# Tuning a minibinder against a GntR-type helix-turn-helix protein

The target is an HTH GntR-type domain-containing protein from the Terrabacteria group: MFDDRSPIYQQIADQIKAEILRGTLHADEQVMSTNQYAAFYRINPATAAKGFALLIEEGVLYKKRGIGMFVSQDARQRLRERRQELFYVEVVDAMVAEARMIGIPLGEIIDRLRRAEGEQPR

The starting binder has 80 residues: GPITFEEFLEGFEEVVPDEDLAEELAEVIHGFYEETGSPEAFEENFDQIIGEFSDLFTEEEKAELKKLQKKFLEEIKAQQ

The site includes a helical surface where target Pro45, Ala46, Ala49 and Ala53 offer small nonpolar side chains, bordered by positively charged Lys50, Lys63 and Arg65. The binder meets it mainly with helices 2 and 3.

All structures and binding outcomes here are computed predictions, not assay results. Each mutant is compared with the parent sequence, the best design so far. Target residues are labelled as such; all others belong to the binder.

## E27D+F32P

In helix 2, Glu27 forms a salt bridge with target Lys63 and a backbone hydrogen bond to target Asn35, while Phe32 rests on target Pro45. The predicted result is a gain in affinity.

Asp27 keeps only the salt bridge, Pro32 grazes target Asn35, and Glu52 gains contact with target Thr47. These contacts do not clearly explain the gain. Both edits are carried forward.

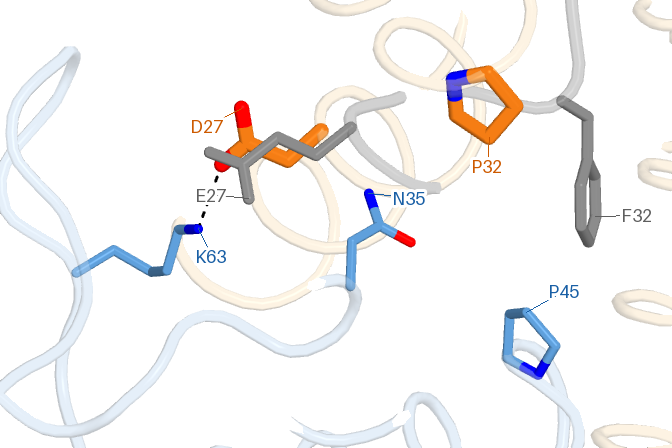
E27D+F32P beside target Asn35, Pro45 and Lys63, with old side chains gray, new ones orange and target residues blue. Each close-up shows one of several predicted models, with close polar atoms joined by dashes; the text goes by what most predictions agree on, which may be fewer bonds.

## E6L+E24V+Q48Y

Glu6 in helix 1 pairs with target Arg65. Glu24 in helix 2 bonds to target Thr34 and Lys63 and packs against target Ile56 and Met69. Gln48 in helix 3 brushes target Asn44 and Ala46. On the target, a large impairment is predicted.

No reliable binding pose emerges. Removing two acids near basic residues may contribute, but no edit is isolated.

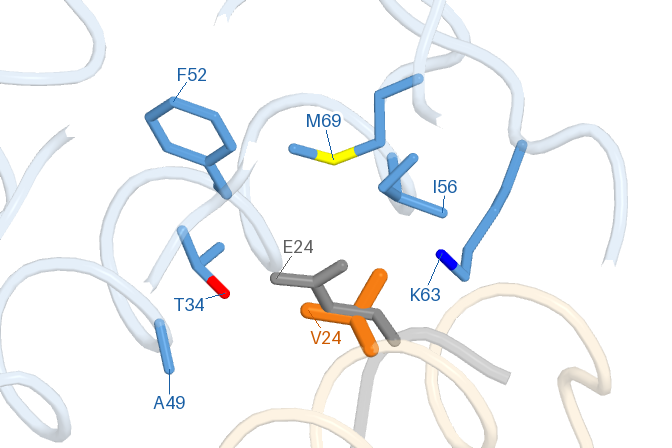
E24V among target Thr34, Ile56, Lys63 and Met69.

## V28I

Val28 in helix 2 nestles against target Thr34 and Ala49. The edit is expected to leave the binder less able to bind.

Ile28 retains only target Thr34, suggesting little room for an extra carbon.

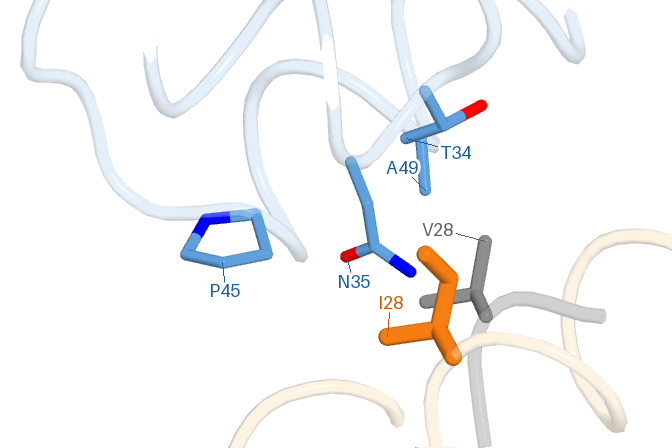
V28I near target Thr34 and Ala49.

## D27E+V28F

Asp27 pairs with target Lys63, and Val28 touches target Thr34 and Ala49. The prediction reads as a loss in affinity.

Glu27 keeps the salt bridge, but Phe28 shifts to target Pro45 and Ala46, and Ile49 loses its contact with the latter. The bulky ring probably crowds the interface.

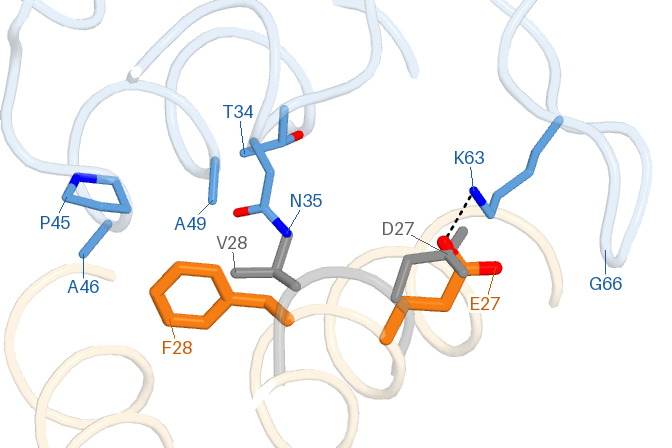
D27E+V28F with target Thr34, Pro45, Ala46, Ala49 and Lys63.

## L21D+L56K

Leu21 in helix 2 covers target Ala53, and Leu56 in helix 3 lies against target Lys50 and Leu54. The modelled effect is a severe impairment.

The binder cannot be placed with confidence. A charge facing target Ala53 may be costly, although the edits are not separated.

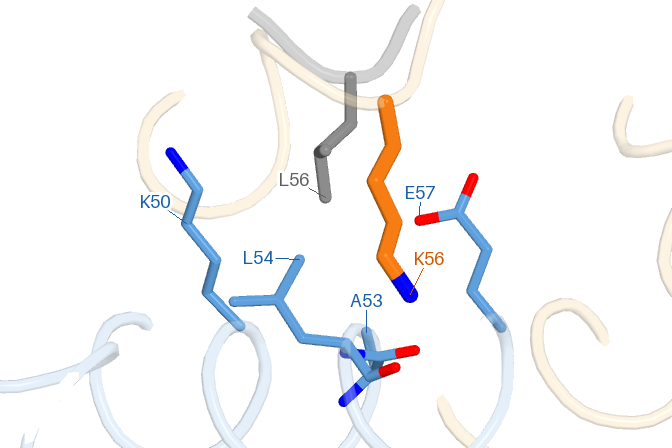
L56K, overlaid on the parent pose, near target Lys50, Leu54 and Glu57.

## L9Y+D18F+E52N

Leu9 in helix 1 contacts target Arg65, and loop residue Asp18 skims target Ile56 and Glu57. Glu52 in helix 3 lies against target Ala46, Thr47 and Lys50, with a backbone hydrogen bond to that lysine. This mutant is predicted to bind less well.

Tyr9 keeps its partner, Phe18 has no steady one, and Asn52 retains only target Ala46 and the backbone bond. Despite some new contacts elsewhere, Asp20 and Asp27 release target Lys63, which may explain the decline.

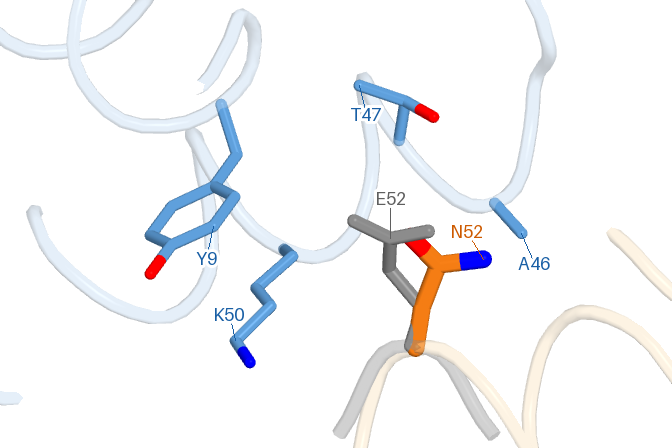
E52N beside target Ala46, Thr47 and Lys50.

## Q48E

Gln48 lightly touches target Asn44 and Ala46. Predicted affinity shows no real difference.

Glu48 makes the same faint contacts, so its charge probably matters little here. The edit is not retained.

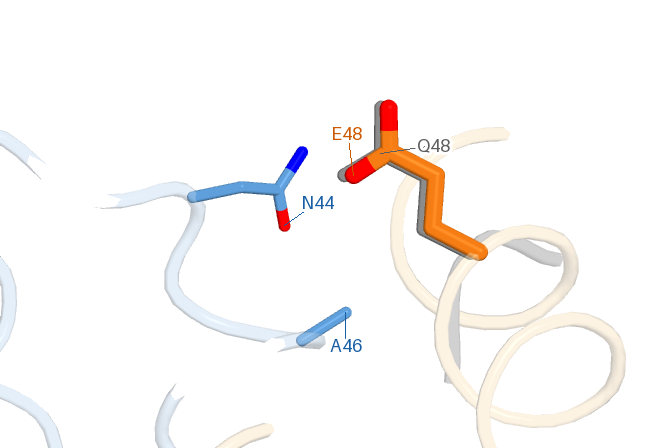
Q48E next to target Asn44 and Ala46.

## L9K

Leu9 leans on target Arg65. The computed outcome is a probable impairment.

Lys9 places a positive charge close to that arginine, likely exchanging useful packing for repulsion.

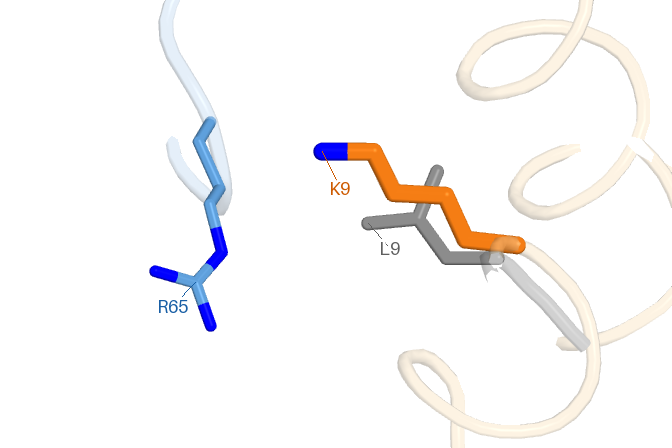
L9K beside target Arg65.

## L21R+F53I

Leu21 meets target Ala53, while Phe53 in helix 3 spans target Ala49, Lys50 and Ala53. The mutant is expected to be far less able to bind.

No dependable complex is found. Adding a charge and removing a broad ring plausibly spoils coverage of the nonpolar patch.

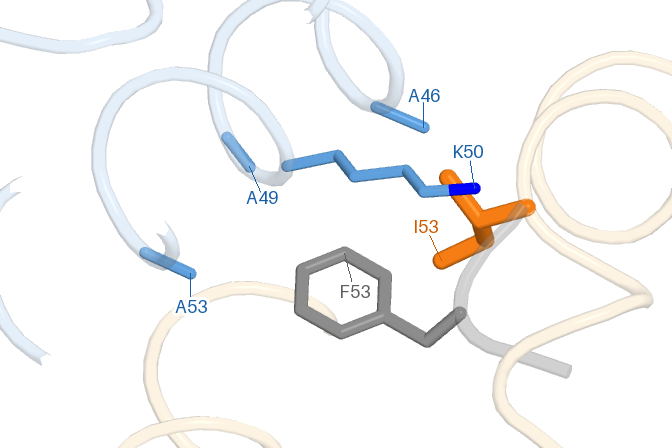
F53I with target Ala49, Lys50 and Ala53.

## E24W+Q48L+E52D

Glu24 engages target Thr34, Ile56, Lys63 and Met69, Gln48 grazes target Asn44 and Ala46, and Glu52 contacts target Ala46, Thr47 and Lys50. The prediction is a large loss in affinity.

The pose becomes uncertain. Tryptophan may be too bulky or aspartate too short, but neither can be singled out.

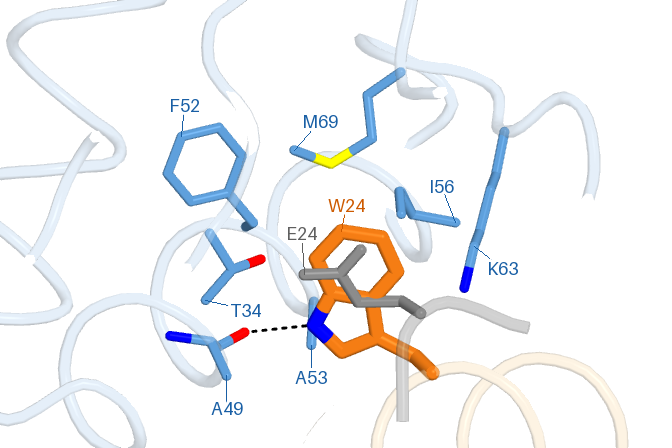
E24W among target Thr34, Ile56, Lys63 and Met69.

## L9Q+Q48L

Leu9 packs against target Arg65, and Gln48 just reaches target Asn44 and Ala46. Binding is modelled as impaired.

Leu48 remains peripheral, Gln9 scarcely meets the arginine, and Glu24 loses target Ile56. As with L9K, reduced nonpolar packing at position 9 is a plausible cause.

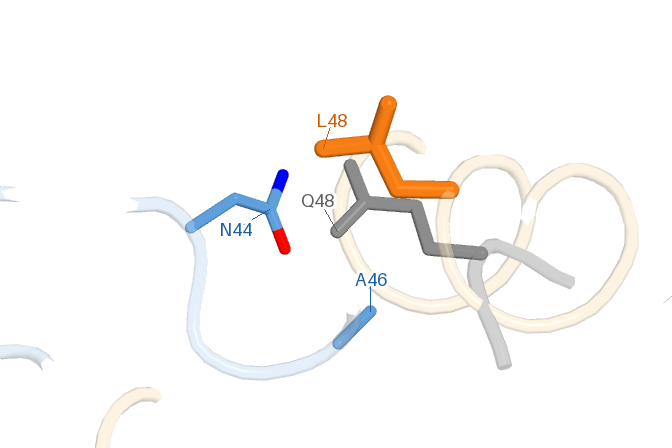
Q48L near target Asn44 and Ala46.

## D20H+E24K

Both helix 2 acids hold target Lys63, Asp20 by a hydrogen bond to its backbone and Glu24 by a salt bridge. The edits are predicted to leave the binder much less able to bind.

No trustworthy pose results. Lys24 probably repels the target lysine, while His20 removes further negative charge.

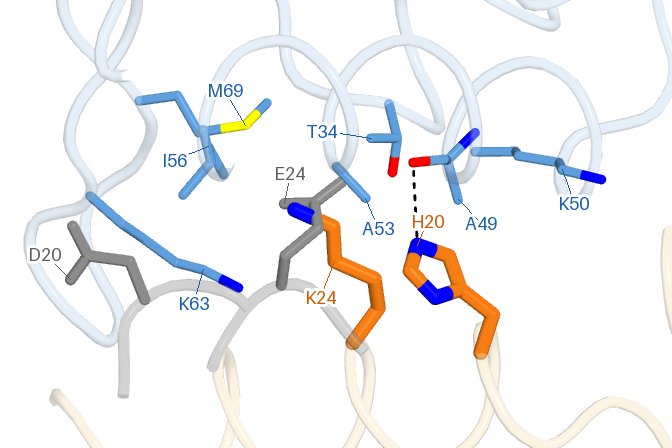
D20H+E24K with target Thr34, Ile56, Lys63 and Met69.

## V28I+I49L+L56Y

Val28 touches target Thr34 and Ala49, Ile49 in helix 3 covers target Ala46, and Leu56 meets target Lys50 and Leu54. Computed affinity falls sharply.

Ile28 keeps both partners this time, Leu49 hardly reaches its own, and Tyr56 lies on target Lys50 and Ala53. Leu21 loses target Ala53 and Glu24 loses target Ile56, suggesting that the new shapes disturb neighbouring packing.

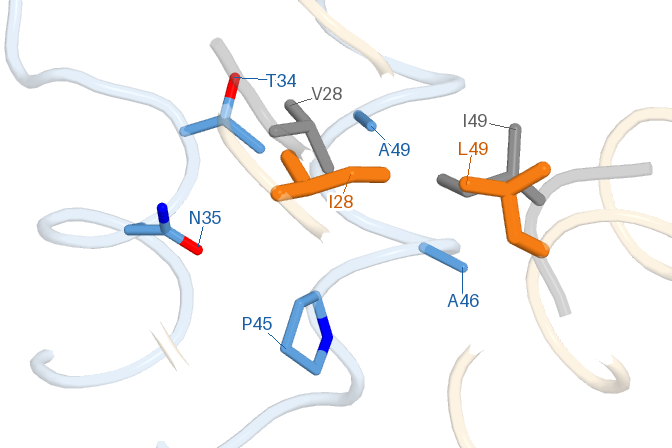
V28I+I49L beside target Thr34, Ala46 and Ala49.

## N45L

Asn45 in helix 3 has no lasting contact with the target. The model indicates a probable improvement.

Leu45 brushes target Pro45 and Ala46. It may extend the nonpolar face or stabilize the helix, since leucine favors helices more than asparagine does. N45L joins the parent sequence.

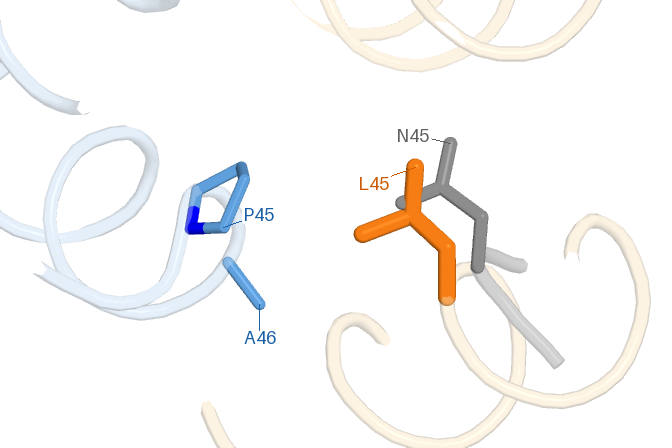
N45L near target Pro45 and Ala46.

## E24L+D27E+L56K

Glu24 and Asp27 both pair with target Lys63. Glu24 also contacts target Thr34, Ile56 and Met69, and Asp27 makes a backbone hydrogen bond to target Asn35. Leu56 rests on target Lys50 and Leu54. This mutant is expected to be better able to bind.

Leu24 takes over target Ala53 from Leu21, Glu27 preserves both interactions, and Lys56 forms a salt bridge with target Glu57. Val28 and Leu45 settle onto target Pro45, although Asp20 loses its hydrogen bond. The new packing and charge pair apparently outweigh the losses. All three edits are carried forward.

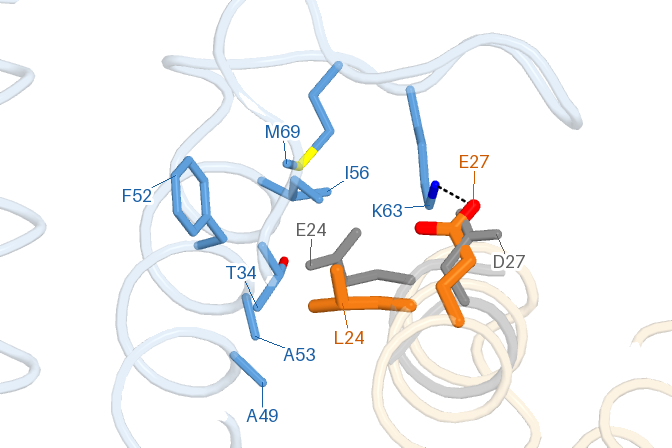
E24L+D27E among target Thr34, Ala53, Ile56 and Lys63.

## E23R+V28M+P32E

Glu23 in helix 2 lies along target Lys63, pairs with target Arg65 and hydrogen-bonds to the backbone of target Gly66. Val28 contacts target Thr34, Pro45 and Ala49, and Pro32 skims target Asn35. A large loss in affinity is predicted.

The binder has no convincing placement. Charge reversal at position 23 and crowding at position 28 are both plausible causes.

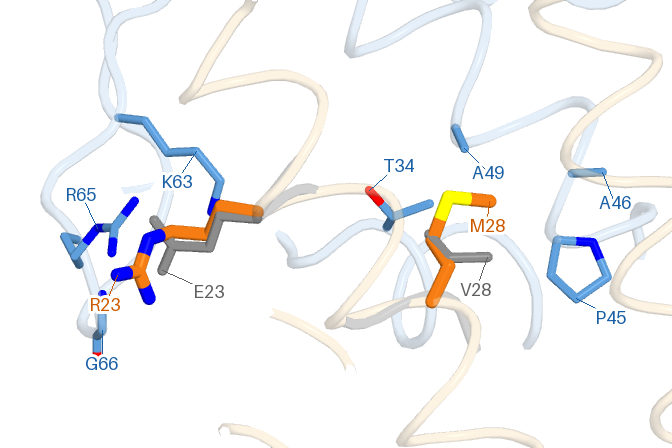
E23R+V28M, overlaid on the parent pose, with target Thr34, Ala49, Lys63 and Arg65.

## E27L

Glu27 pairs with target Lys63 and makes a backbone hydrogen bond to target Asn35. The computed effect is a major impairment.

Leu27 keeps the backbone bond but cannot form the salt bridge, and Glu23 loses its bridge to target Arg65. An acid at position 27 appears to anchor this charged region.

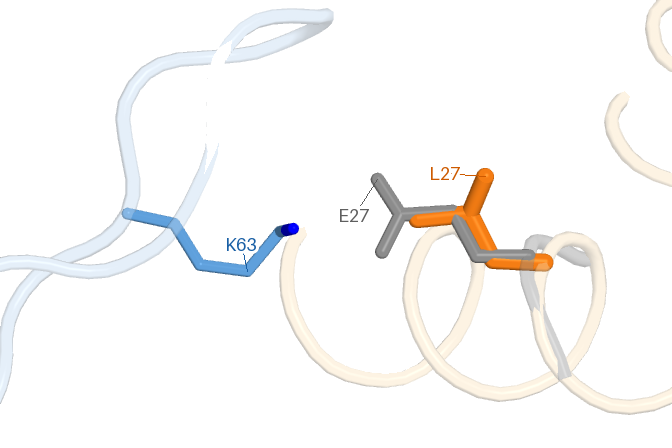
E27L beside target Lys63.

## E19D

Glu19 in helix 2 only grazes target Arg65. The mutant is predicted to be about as able to bind as the parent sequence.

Asp19 has no persistent contact, and there is probably little to lose. The edit is not kept.

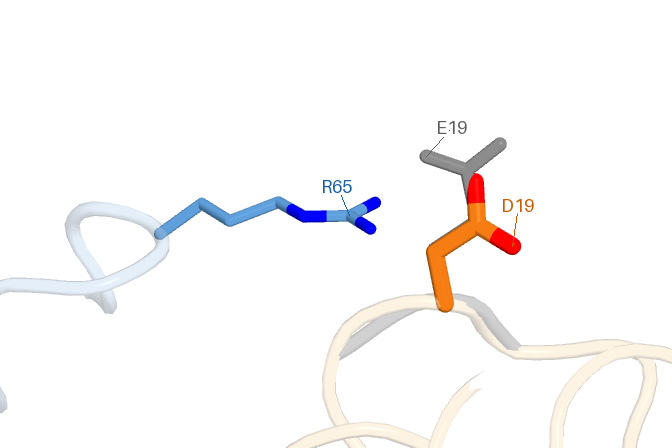
E19D near target Arg65.

## The final design and what the target wants

The best design is the E24L+D27E+L56K mutant, predicted to bind far better than the start. With position 27 back to glutamate, its net edits are E24L+F32P+N45L+L56K.

Its sequence is: GPITFEEFLEGFEEVVPDEDLAELLAEVIHGPYEETGSPEAFEELFDQIIGEFSDKFTEEEKAELKKLQKKFLEEIKAQQ

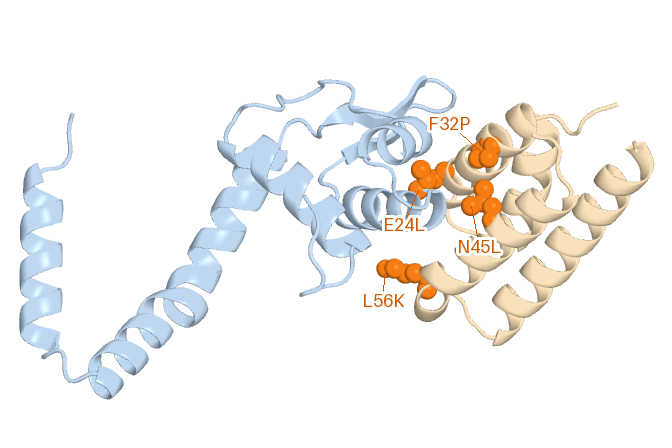
The final complex, with the target pale blue, the binder pale orange and side chains that differ from the start as orange spheres.

The predictions favor a closely fitted nonpolar centre, with Leu24, Val28, Leu45, Ile49 and Phe53 covering target Pro45, Ala46, Ala49 and Ala53. Single edits support compact valine at position 28 and leucine at 45. Leucine at 24 is supported only in combination.

Around that centre, they favor complementary charges. The clearest case is an acid at position 27 facing target Lys63. Glu13 and Glu23 pair with target Arg65, Asp55 with target Lys50, and Lys56 with target Glu57, while Glu52 hydrogen-bonds to target Thr47. Positions 19 and 48 tolerate conservative edits.

The predictions disfavor enlarging Val28, removing the acid at 27, replacing Leu9, and placing positive charge near target Lys63 or Arg65. Charge at position 21 and valine, tryptophan or lysine at 24 also look best avoided, though that evidence comes only from combined edits.